Nanobody mutations at the surface of a DUF4160 protein

The target, a DUF4160 domain-containing protein from the Terrabacteria group (possibly one domain of it): MPELCRFNGLIIRMFFDDVKRHYKPHVHVIYNKYKATIALDGEVLSGKLPAKEMKRVLAWITLREDELYEAWTKAVRKEDFGKINP

The starting nanobody: QVQLQESGGGLVQAGGSLRLSCVASGRTDSRDIMVWFRQAPGKERKFVAAILGLVPAHAESVKGRFTISRDNAKNTVHLQMNSLKPEDTAVYYCHSENLRRKDKYWGKGTQVTVSS

Here is the predicted structure of the unmutated complex.
Amino acid sequence: MPELCRFNGLIIRMFFDDVKRHYKPHVHVIYNKYKATIALDGEVLSGKLPAKEMKRVLAWITLREDELYEAWTKAVRKEDFGKINP
Amino acid sequence: QVQLQESGGGLVQAGGSLRLSCVASGRTDSRDIMVWFRQAPGKERKFVAAILGLVPAHAESVKGRFTISRDNAKNTVHLQMNSLKPEDTAVYYCHSENLRRKDKYWGKGTQVTVSS
């Protein structure tokens, strides 16, 4: 799974998954045994994270909004999109 | 405010084609994602295809048969449906969502019926 970023124990990956209700741009986040799918607009689509980590991820998504939307375009096309700074 | 109007539904035999259109009125921008959903009787509403800007995405069940496209000059989104099957029978809904403002809109739907 293509990894976008890793910081503070968070692992953030991006790939398109059309199986369920994940039609809008989103990331997959792993922290210890927690997993969450979070839309780039801040909506939690599935799963959960501890509150502190959720705040960190949401802040990062806001900070890197444009880069994340660019990465999403490449992810949908199954192209390489590189990494994004923490 | 955005208003969405679907058209192009109808009755068609299996193997046939239809082209759905969704005209959006009101203010739109680069964070508007346009989505086609469908709902068969007694079933949940399901994702068919989405387009953000000019970047399309399709549900696996329709890849190769359906193509979403966008004409920004006319504020119109199309769904070209080829090789139609009876299981494609559903009401097709146009949906708009702005990913920054969070406002969401739904069309009234257009019926597609595919006979065997």

The site comprised a helical part of the target (E65, D66, Y69, W72, T73, V76) and loop residues (F16, D18, H22 to P25, D41 to E43). Numbering runs sequentially along each chain rather than by an antibody scheme. All structures and effects on binding were computed, and however believable, none was measured. Each design was made from and compared with the reference, the best sequence up to that point.

Design 1. V35L+A50S+K102S was expected to reduce affinity. Leucine at CDR1 position 35 still lay against target Y23, and CDR2 position 50 grazed that ring as before. The clearest change was in CDR3, where K102 had rested on target D41 and hydrogen-bonded to its backbone, while serine made no lasting contact. That loss may have mattered, though the mutations were not separated.

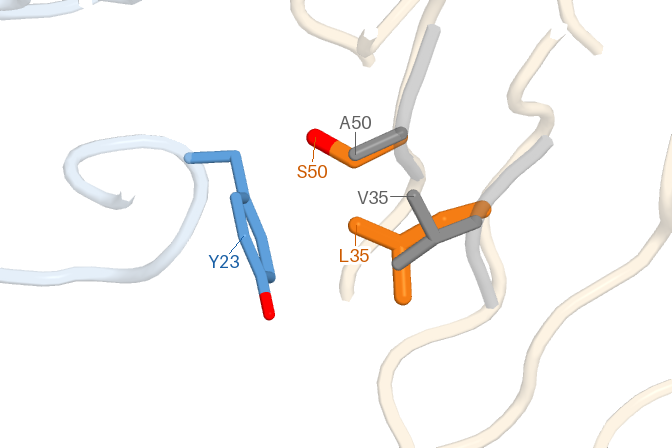
V35L and A50S near target Y23, with old side chains in gray, new ones in orange and target residues in blue. Only one of the repeated predictions is pictured each time, with dashes for its possible hydrogen bonds; only those that persist from model to model count as bonds in the text.

Design 2. L54D+L99M was expected to enhance affinity, and it became the reference. CDR2 position 54 had no steady contact with either side chain. In CDR3, the flexible methionine kept the leucine's contacts with target K24 and P25 but exchanged Y69 for D41, while binder I33 lost touch with target K24. Either mutation could have supplied the gain.

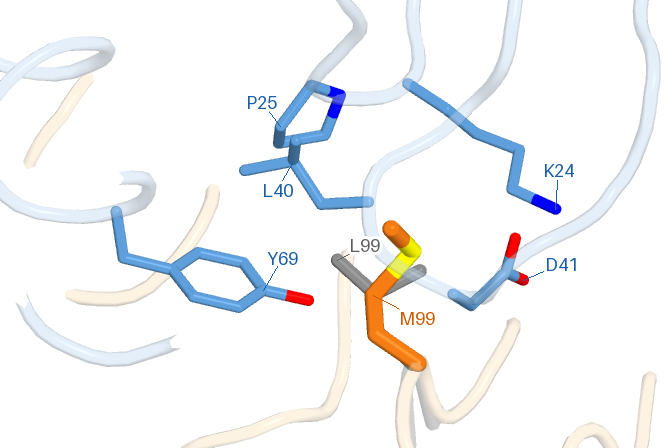
L99M with target K24, P25, D41 and Y69.

Design 3. A large reduction in affinity was expected for L52A+E97D+D103E. In CDR2, L52 had covered target P25 and Y69, and alanine reached neither. In CDR3, D97 preserved the glutamate's hydrogen bond to target Y23 and salt bridge to K24, and position 103 stayed off the target. Binder R31 also lost its contact with target Y69, and binder K102 its hydrogen bond. Reduced nonpolar contact was a plausible cause.

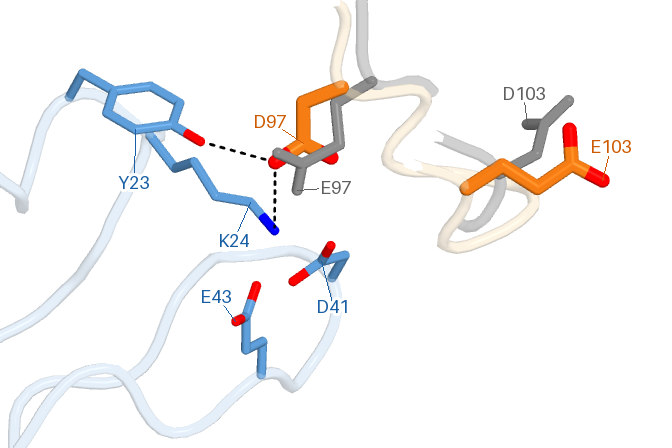
E97D and D103E, shown with target Y23, K24, D41 and E43.

Design 4. A57I alone was expected to enhance affinity and was carried forward. The CDR2 alanine had touched only target F16, whereas isoleucine reached F16, Y23 and V76. The larger branched side chain probably filled spare room among these hydrophobic groups.

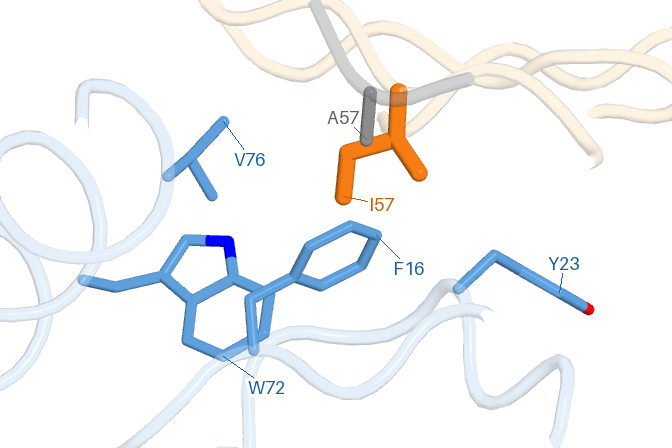
A57I among target F16, Y23, W72 and V76.

Design 5. With L52V+E97Y, affinity was expected to fall sharply. No reliable binding arrangement emerged, so new contacts could not be read. Valine shortened the side chain that had met target P25 and Y69, and tyrosine removed the charge that had paired with target K24. Either change might have been responsible.

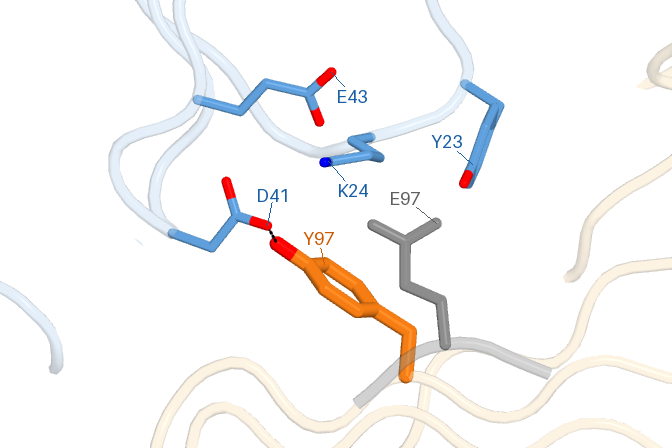
E97Y with target Y23, K24, D41 and E43.

Design 6. I33V+H58Y+N98D was expected to reduce affinity greatly. Valine in CDR1 still touched target Y23, CDR2 position 58 went from brushing target D18 to brushing K20, and CDR3 position 98 had no stable contact before or after. These small differences did not explain the result.

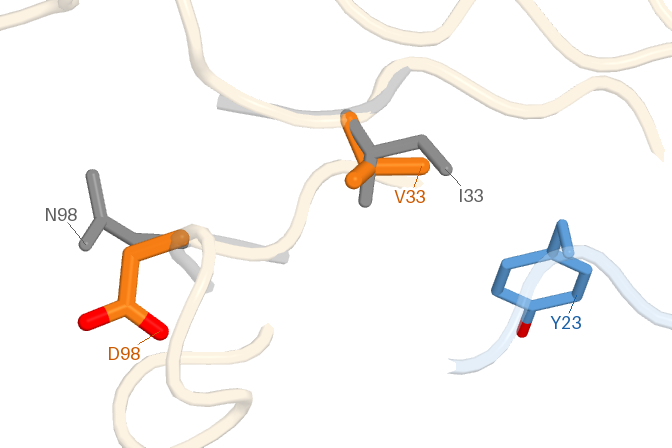
I33V and N98D with target Y23, the old binder laid onto the new pose.

Design 7. For A50G+K102D, the expectation was much lower affinity. Glycine lacked the methyl group that A50 had set against target Y23, and aspartate gave up the lysine's hold on target D41. A negative charge was also likely to be unwelcome near that acidic loop, although its share of the loss was unknown.

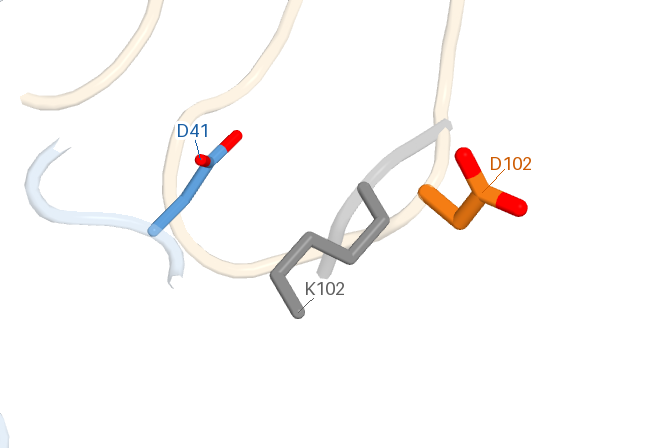
K102D and target D41.

Design 8. K102R was expected to leave affinity about the same, and the reference stood. Like lysine, arginine lay along target D41 and hydrogen-bonded to its backbone. The two long, positive side chains appeared interchangeable in this setting.

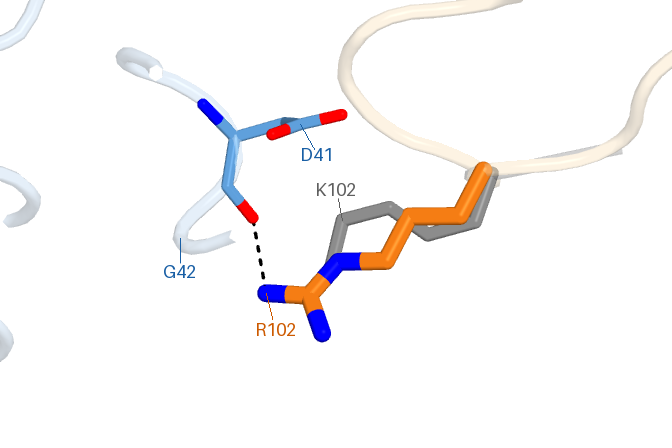
K102R beside target D41 and G42.

Design 9. L52T+K102R was expected to reduce affinity. Threonine kept the contact with target P25 but lost Y69, and R102 only skimmed target D41 and G42. Binder M99 left target P25, while binder I33 regained target K24. Since K102R alone had been neutral, L52T was the likelier cause in this background.

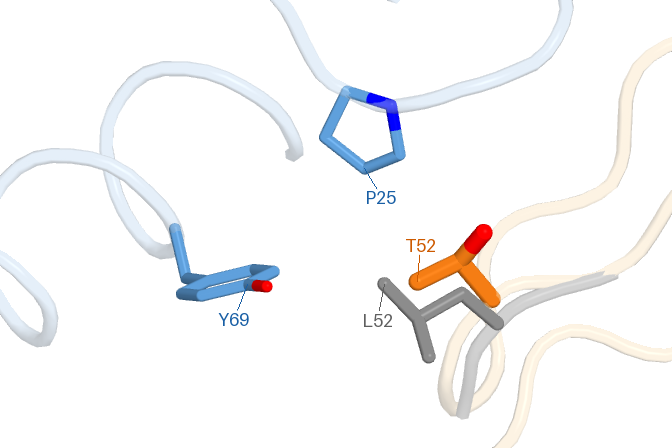
L52T with target P25 and Y69.

Design 10. Lower affinity was expected from L52T+V55A. Both CDR2 positions kept their partners, target P25 and Y69 for position 52 and target T73 and V76 for position 55. The smaller side chains may have buried less nonpolar surface, but the largely unchanged contacts gave no firm explanation.

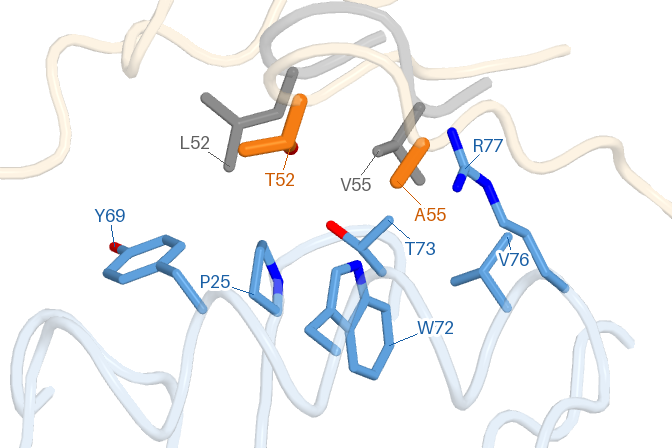
V55A and L52T facing target P25, Y69, T73 and V76.

Design 11. I33T by itself was expected to reduce affinity severely, and the complex could not be modelled with confidence. Isoleucine had rested against target Y23. A smaller, more polar side chain apparently did not support that part of the interface with its neighbours unchanged.

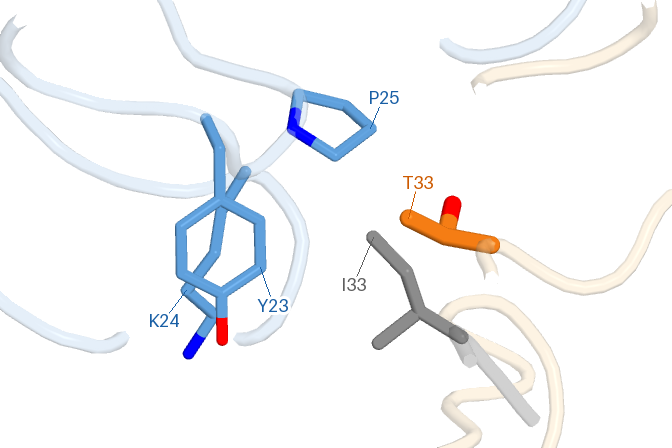
I33T near target Y23, K24 and P25.

Design 12. I33T+L52T+K102R was expected to enhance affinity, and all three mutations entered the reference. T33 touched target K24 as well as Y23, while T52 retained only target P25. R102 stretched along target D41, G42 and E43, with its hydrogen bond now to the G42 backbone. Binder K104 gained a salt bridge to target E43, and binder M99 left target K24, P25 and D41 to lie against E65 and Y69. Neither I33T, K102R nor L52T+K102R had helped separately, so the gain seemed to depend on a joint resettling of the loops.

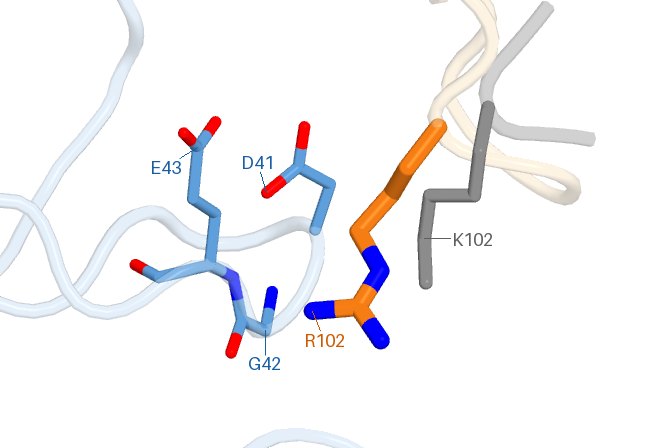
K102R alongside target D41, G42 and E43.

Design 13. R31K+T52Q+R100K was expected to lower affinity steeply and gave no trustworthy complex. In CDR1, R31 had formed salt bridges with target E65 and D66 and leaned on Y69, while R100 in CDR3 had also paired with E65. Lysine preserved the charge but not arginine's flat, multiply hydrogen-bonding head. That difference may have counted, or the longer glutamine may have fitted poorly by target P25.

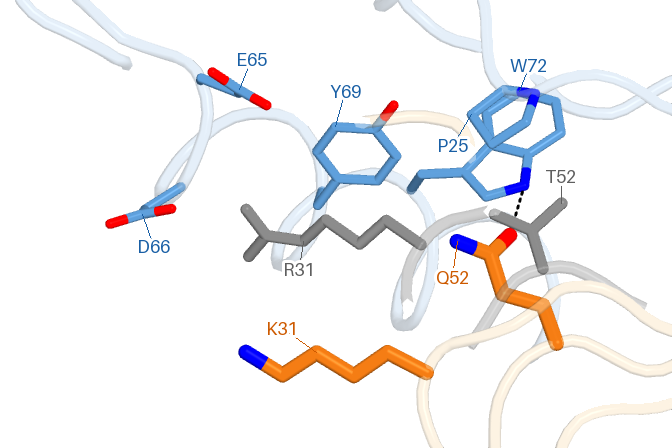
T52Q and R31K with target P25, E65, D66 and Y69.

Design 14. Essentially no change in affinity was expected from H58Y, and it was not retained. Neither histidine nor tyrosine engaged the target steadily. This suggested that H58Y was not the main problem in design 6, although the background had since changed.

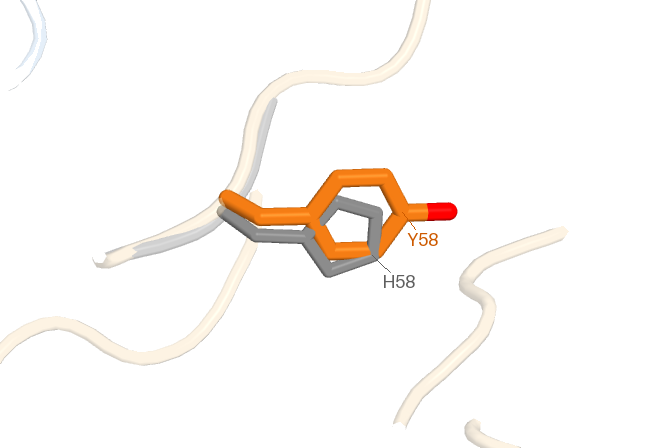
H58Y, with no target residue close enough to be drawn.

Design 15. A50I was expected to cause a large drop in affinity, with no dependable pose found. Alanine already touched target Y23, so isoleucine probably crowded the ring. Together with the serine and glycine designs, both of which carried other mutations, this pointed to a space suited to one methyl group.

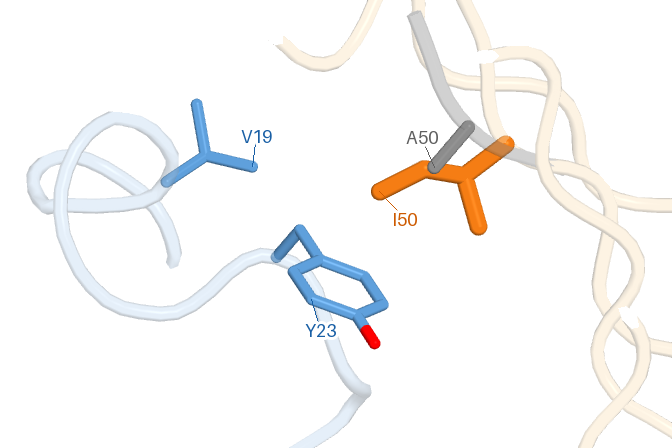
A50I with target V19 and Y23.

Design 16. P56T+R102N was expected to reduce affinity. CDR2 position 56 remained at the edge of target V76, but the short, neutral asparagine lost all of the arginine's contacts with target D41 to E43. Binder M99 and R100 gained hydrogen bonds to target D41 and L40, respectively, which apparently did not compensate.

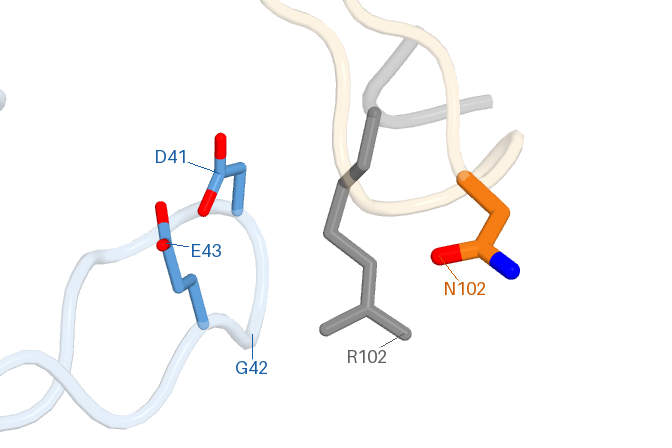
R102N with target D41, G42 and E43.

Design 17. Affinity was expected to be far lower with R31L+T52F+M99V, for which no binding mode was confidently predicted. Leucine could not reproduce the salt bridges to target E65 and D66, phenylalanine added bulk where threonine had met target P25, and valine shortened the side chain that had reached target E65 and Y69. Their effects could not be told apart.

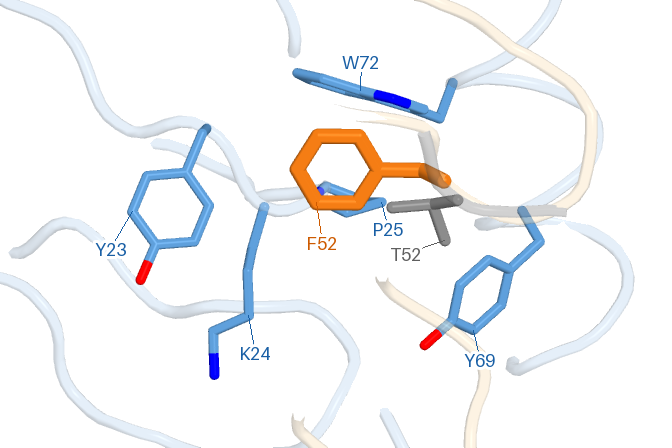
T52F near target P25, Y69 and W72, the variant laid onto the earlier design's pose.

The best overall was design 12, which differed from the start by I33T+L52T+L54D+A57I+L99M+K102R. Its interface was modelled with confidence, and it was expected to have much higher affinity than the starting nanobody.

Its sequence: QVQLQESGGGLVQAGGSLRLSCVASGRTDSRDTMVWFRQAPGKERKFVAAITGDVPIHAESVKGRFTISRDNAKNTVHLQMNSLKPEDTAVYYCHSENMRRRDKYWGKGTQVTVSS

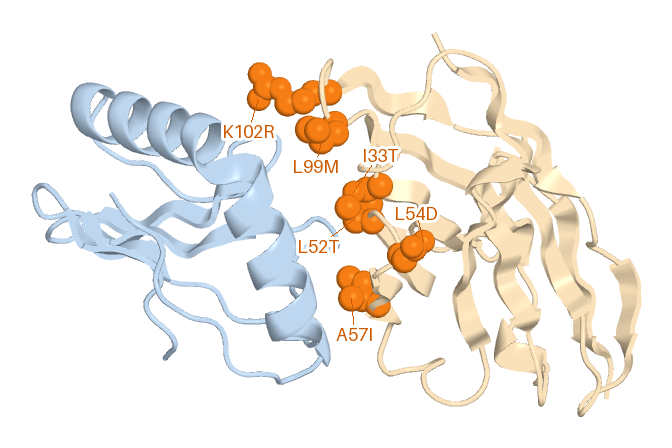
The whole final complex, with the target in pale blue, the binder in pale orange and side chains that differ from the start as orange spheres.

The predictions favored a binder that enclosed target Y23 with closely fitted side chains: T33, V35, F37, F47, A50 and I57. Position 57 benefited from a larger hydrophobic residue that also reached target F16 and V76, whereas position 50 did best with alanine. Binder V55 and M99 added nonpolar contact along the target helix. Threonines at 33 and 52 were favored only together, in a design that also carried R102.

Around this core, the predictions favored complementary charges. Binder R31 and R100 met the target's E65 and D66 patch, binder E97 paired with target K24, and binder K63 and K104 paired with target D18 and E43. Position 102 called for a long, positive side chain beside the target's D41 to E43 loop. They argued against bulk at 50 and against short or acidic residues at 102. Less certainly, since these changes came only in combination, they disfavored replacing the arginines at 31 and 100, removing the acid at 97, or placing glutamine or phenylalanine at 52.